# Shaping a minibinder for a tail fiber assembly protein

Our target is a tail fiber assembly protein, or possibly one domain of it.

Target sequence: MKTMKNLQQYIPDEPQLGASVIYLRCEEGKDWYQSQSEFSAETIKLAVNSSGVICALSDDVSRLWPVGLTVVEVDKTNIPEGVSASGEWLFDGTNISRDEVTVAKKEKRRLLNEANSHISSLQDRSDVGVATKSETSQLTDWKKYRIELNNVDTDKAPDITWPEIPA

The site is made largely of loops, with some helix and strand alongside. A 74-residue minibinder meets it mainly through its second and fourth helices.

Starting binder: SVAEFTRLLREAAAKYEDPTELTALELQFMLVELIEAGKAQGSEEAATMTVDDMNEVLRIVHRELTEEHMRRLQ

This is the structural model for those sequences.
Amino acid sequence: MKTMKNLQQYIPDEPQLGASVIYLRCEEGKDWYQSQSEFSAETIKLAVNSSGVICALSDDVSRLWPVGLTVVEVDKTNIPEGVSASGEWLFDGTNISRDEVTVAKKEKRRLLNEANSHISSLQDRSDVGVATKSETSQLTDWKKYRIELNNVDTDKAPDITWPEIPA
Amino acid sequence: SVAEFTRLLREAAAKYEDPTELTALELQFMLVELIEAGKAQGSEEAATMTVDDMNEVLRIVHRELTEEHMRRLQ
């Protein structure tokens, strides 16, 4: 499978596509445009950063603009369902995997924001003396949930037991 | 500015029958044309566009079109 490492802008001695075009060259000195025909039409091309994060992908290499990235080709059979350039997918040199820790961190943040919104509303009602008995119970439930949620260790992803969201 | 030329490039790409079929090189030529037209009209925003600014515009629009293309293939 072909790889072009760390494509960077350069100025070629003889710019084949014109002087106004931005040219890229890999670490081995091969031009990006001239090298595109070396990629298979039957593979998926990934543009990955130095941490292995998939920043772009396409079945047609000519659709990639991989400045500062490494382009690799991967067999279509090795492409997990749902892969995207969302920043949640990693390439380790052989395999594509979901970055479960990053996904879990995003979910924890989302759930905490939701809990904080409920707590803030219910706390205001309690503070001004208009909270019902039901609302006072809900406030306690949401505060307990927030405590449990803060204790979730997202580094254990995907093996995470999320606390049950209050009713 | 990056934001203005991102908007202009999106608009230009949208005129194509299928913008997701545009290559990176085609988008680059379109962007150069937009910048040169702005310079001809005296736009300071066009006159101050750097290569880094152009790369950022291309990165944004390119990601959008490539994601749409890959979505259709699934």

Binder helix 2 lies against target L17, V21, I22, Y33, S62 and W65. Helix 4 runs from target I22 and W65 past R63 to L57, S58 and D59. Every structure and outcome here comes from computation, with nothing measured at the bench. In each round, we mutate the current lead, the best design so far, and compare the variant with it.

## Round 1: R63T

We begin in helix 4, where the binder's own R63 grazes target A85. With threonine there, predicted binding is about the same, so we keep the starting design.

T63 has no steady partner. Binder E67 gains a hydrogen bond to the backbone of target A85, while binder T66 loses one to the backbone of target R63. Perhaps these offset each other.

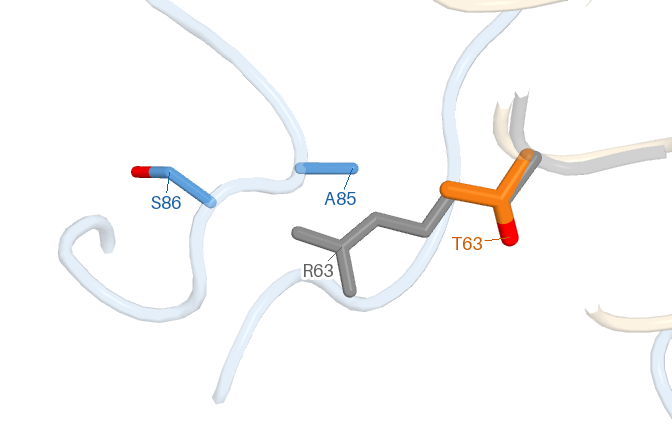
R63T beside target A85 and S86, with the old side chain gray, the new one orange and target residues blue. Only one of the repeated predictions is pictured each time, with dashes for its possible hydrogen bonds; the text follows the consensus of the predictions, so the two can differ.

## Round 2: E21D

Binder E21, in the loop before helix 2, forms a salt bridge with target R63. Shortening it to aspartate leaves expected binding essentially unchanged, and the mutation is set aside.

D21 makes the same bridge, suggesting that either length can reach. Elsewhere, binder T66 stops resting against target S58.

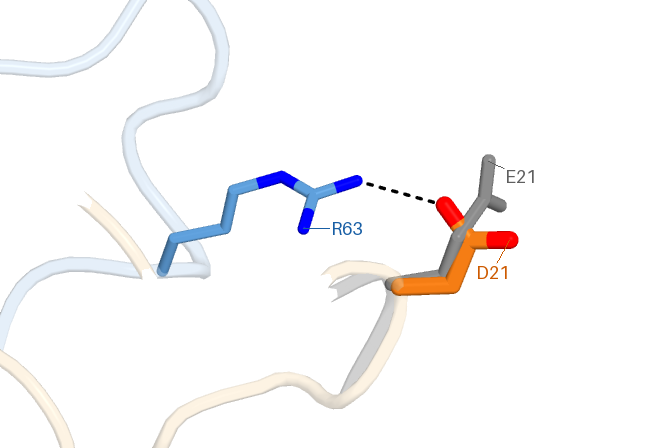
E21D beside target R63.

## Round 3: A24V+Q28W

Now to helix 2. Binder A24 touches target W65 and shares a backbone hydrogen bond with S62. Binder Q28 lies against target V21 and I22, hydrogen bonding to Y33 and the I22 backbone. Enlarge both, and we expect a much weaker binder.

The variant cannot be placed reliably on the target. Crowding and lost hydrogen bonds are plausible causes, but we cannot separate the mutations.

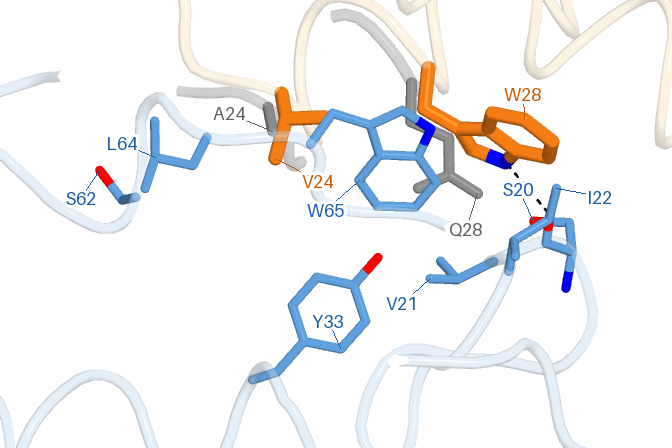
A24V+Q28W among target V21, I22, Y33, S62 and W65.

## Round 4: E21G+M54Q

This pair replaces binder E21, the salt bridge partner of target R63, and M54 in helix 4, which leans on target I22. The variant is expected to be a stronger binder and becomes the current lead.

G21 and Q54 only skim those partners, while binder V32 gains contact with target S20. Glycine might let the loop settle differently, but the contacts do not clearly explain the gain, and neither mutation can take sole credit.

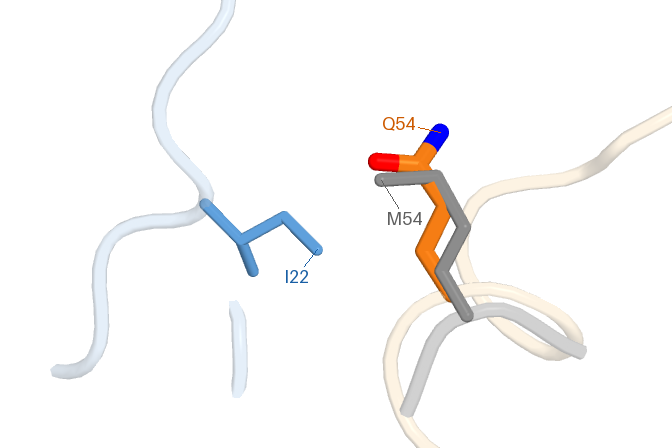
M54Q beside target I22.

## Round 5: M70N

Near the end of helix 4, binder M70 rests against target L57 and S58. Asparagine here is predicted to give a weaker binder.

N70 still touches target L57 and hydrogen bonds to its backbone, but loses S58. Binder T66 also loses its bond to the target R63 backbone. The new bond apparently does not repay these losses.

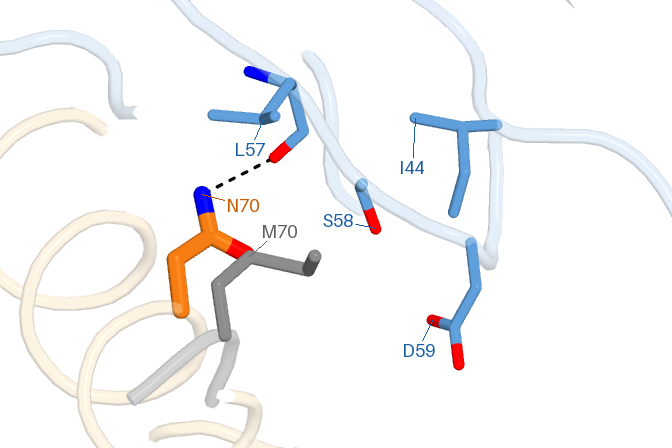
M70N near target I44, L57, S58 and D59.

## Round 6: L25W

Binder L25, in helix 2, sits against a hydrophobic cluster of target L17, V21 and Y33. What about tryptophan? We expect a far weaker binder.

No dependable arrangement of the complex emerges. The double ring is probably too large for the space leucine fills.

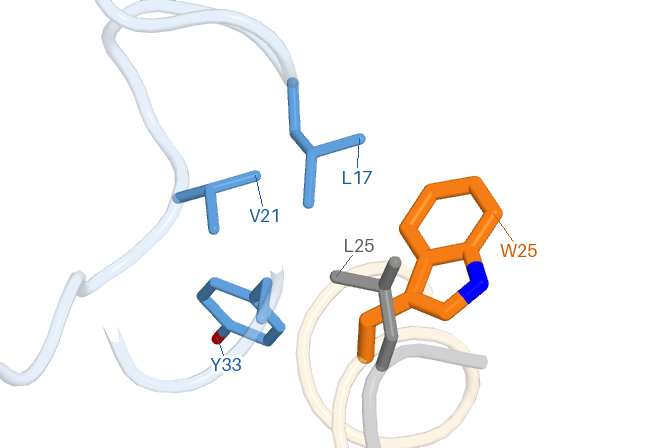
L25W with target L17, V21 and Y33.

## Round 7: L22I

Binder L22, a loop residue, just brushes target R63. Its isomer isoleucine should make a comparable binder by prediction, so the current lead stays.

The new side chain is equally peripheral, which may be why its branching matters little.

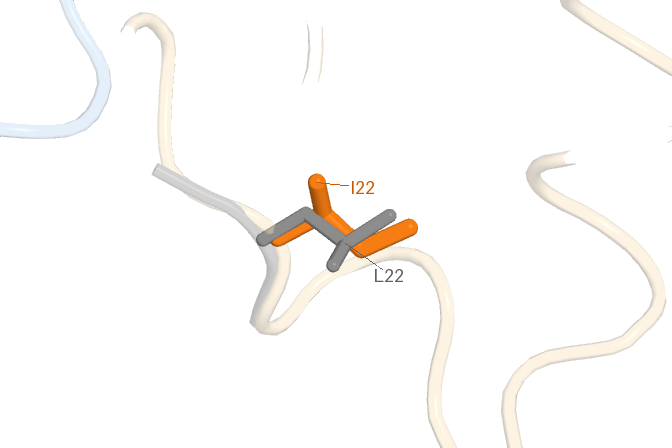
L22I, with no target residue near enough to draw.

## Round 8: L25H+E67P

Histidine replaces binder L25 against target L17, V21 and Y33, and proline replaces binder E67, which grazes target A85. The expected result is a much weaker binder.

Its position on the target is uncertain. Histidine brings polarity to a greasy patch, and proline may disrupt helix 4. Either could be responsible.

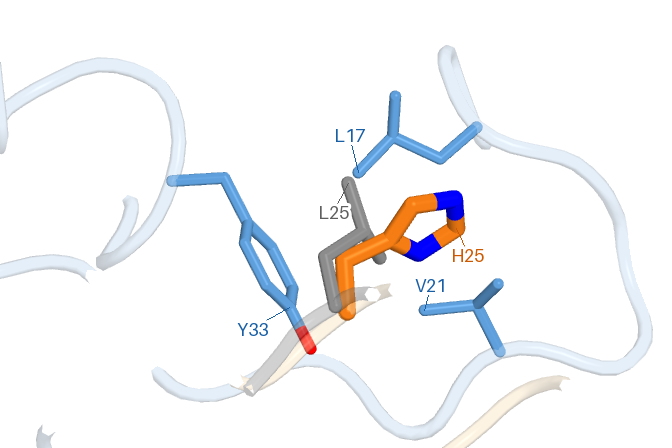
L25H with target L17, V21 and Y33.

## Round 9: A24F

Here binder A24, tucked against target W65 and backbone-bonded to S62, changes alone. With phenylalanine, a far weaker binder is predicted.

There is no trustworthy complex to inspect. Still, backbones close enough to hydrogen bond likely leave little room for a ring, and the same crowding could apply to valine in round 3.

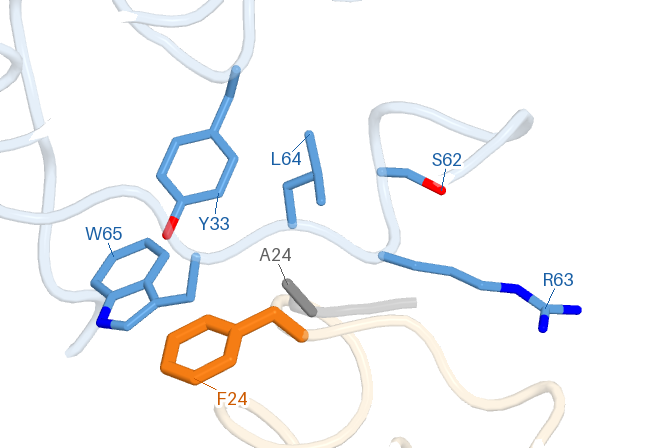
A24F among target Y33, S62, R63, L64 and W65.

## Round 10: N55L

Binder N55, in helix 4, hydrogen bonds to target W65. Leucine, similar in size but nonpolar, is expected to make a weaker binder.

L55 touches target I22, W65 and V67, but its side chain cannot hydrogen bond. The polar link seems worth more than the added packing.

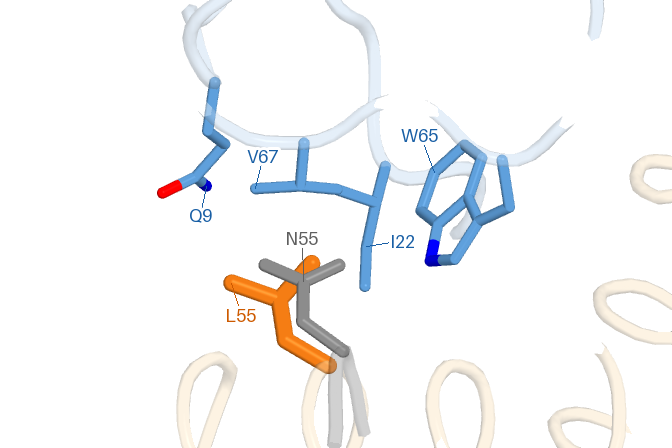
N55L near target Q9, I22, W65 and V67.

## Round 11: T23H+L25I

Binder T23 leans from its loop onto target S62, while binder L25 meets target L17, V21 and Y33. With histidine and isoleucine in their places, we expect a weaker binder.

H23 adds a hydrogen bond to target S62, I25 keeps leucine's partners, and binder N55 gains target V67. However, binder A24 loses target W65, and binder V32 loses target S20. Either mutation may have shifted helix 2.

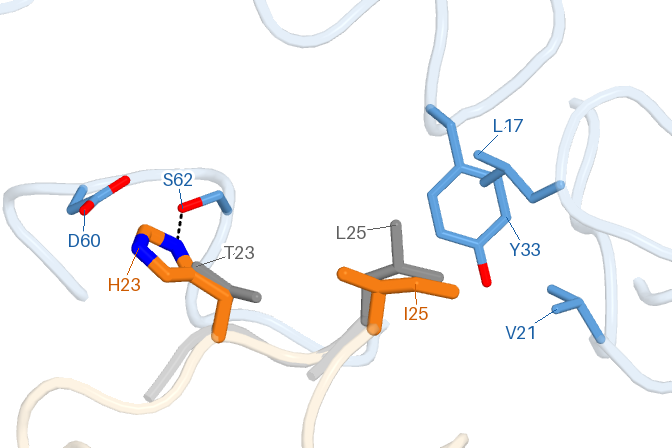
T23H+L25I near target L17, V21, Y33, D60 and S62.

## Round 12: L22A+Q28N

We now shorten binder L22, which skims target R63, and binder Q28, which engages target V21, I22 and Y33. The prediction is a weaker binder.

N28 keeps the hydrogen bonds and the contact with target V21, but no longer nestles against I22. Glutamine's reach may matter, although L22A could also contribute.

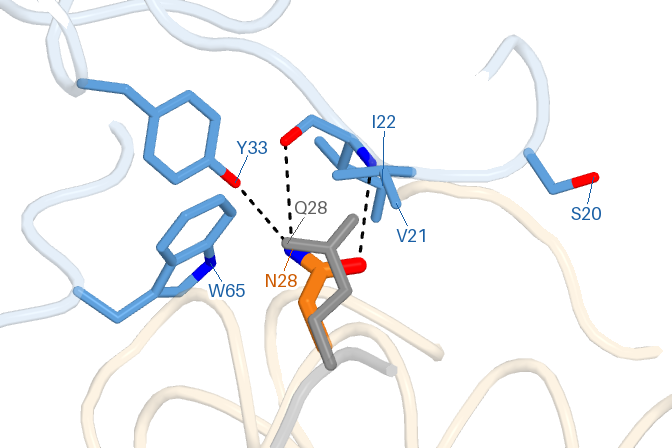
Q28N among target S20, V21, I22, Y33 and W65.

## Round 13: V51G+L58P

Along helix 4, binder V51 touches target I22, and binder L58 touches target W65. Substituting glycine and proline is expected to yield a much weaker binder.

No reliable binding position is found. Both mutations remove hydrophobic bulk and tend to destabilize helices, so packing and fold may both suffer.

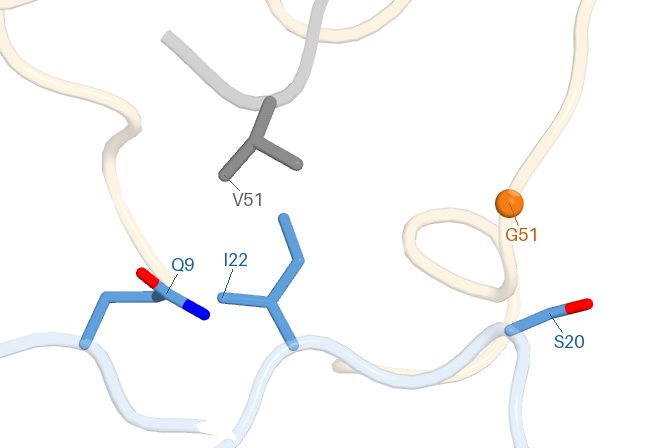
V51G near target Q9, S20 and I22, with the variant laid onto the earlier design's pose.

## Round 14: L25N+V51I

Binder L25, facing target L17, V21 and Y33, becomes asparagine, while binder V51, beside target I22, grows to isoleucine. We expect a far weaker binder.

The complex is too uncertain to read contacts from. A small polar amide in the hydrophobic cluster is the likelier cause, but V51I is not tested alone.

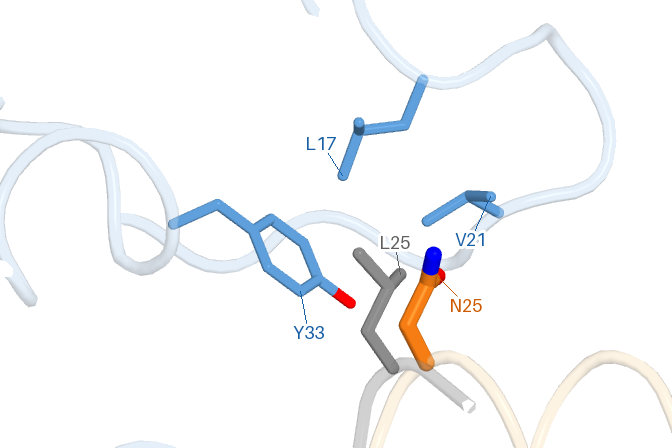
L25N with target L17, V21 and Y33.

## Round 15: H62A

In the current lead, binder H62 on helix 4 rests against target W65. Trim it to alanine, and the design is expected to be a much stronger binder. It becomes the current lead.

A62 only grazes target R63 and W65. Binder E67 gains a hydrogen bond to the target A85 backbone, binder T66 loses its bond to the target R63 backbone, and binder L73 leaves target D59. Round 1 shows that same exchange of bonds without benefit, so it is unlikely to explain the gain alone. Removing a bulky ring may let helix 4 sit more comfortably.

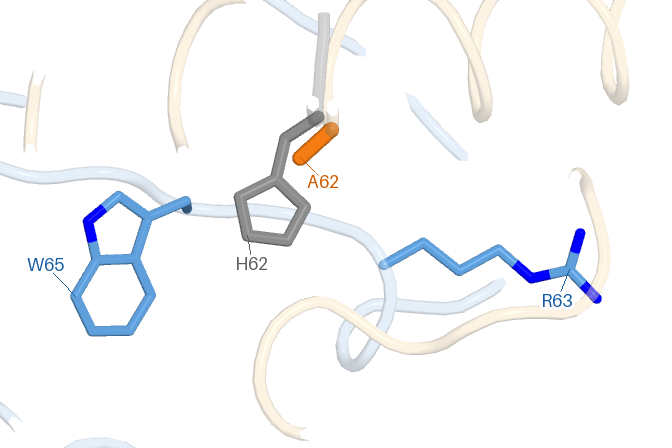
H62A beside target R63 and W65.

## What this target wants

The best design carries E21G+M54Q+H62A and is expected to be a much stronger binder than the start, with a confidently modelled interface.

Final binder: SVAEFTRLLREAAAKYEDPTGLTALELQFMLVELIEAGKAQGSEEAATMTVDDQNEVLRIVARELTEEHMRRLQ

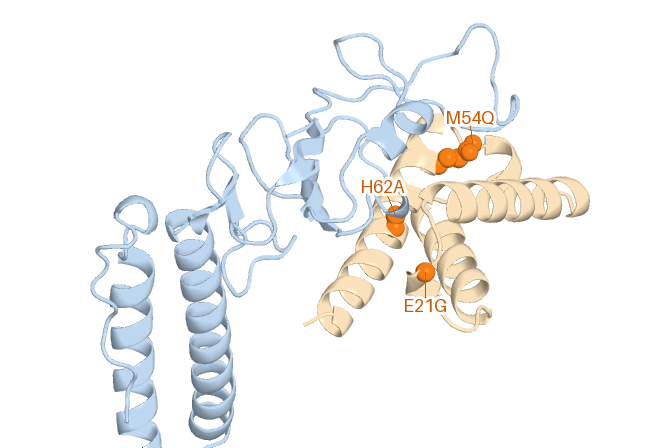
The final complex, with the target pale blue, the binder pale orange and side chains that differ from the start as orange spheres.

On binder helix 2, the predictions favor a small A24 beside target S62 and W65, leucine at 25 against target L17, V21 and Y33, and glutamine at 28 for both packing and hydrogen bonds.

On helix 4, they favor a polar N55 bonded to target W65, alanine over histidine at 62, and methionine over asparagine at 70, near target S58. Binder V51 and L58 provide hydrophobic contact with target I22 and W65, though they are tested only in paired mutations. Binder G21 and Q54 are favored as a pair, so the salt bridge from position 21 appears dispensable.

The predictions argue against bulk at binder position 24, large or polar side chains at 25, and probably prolines in helix 4. They also suggest caution about simply adding contacts, because at this site a smaller side chain can be the better fit.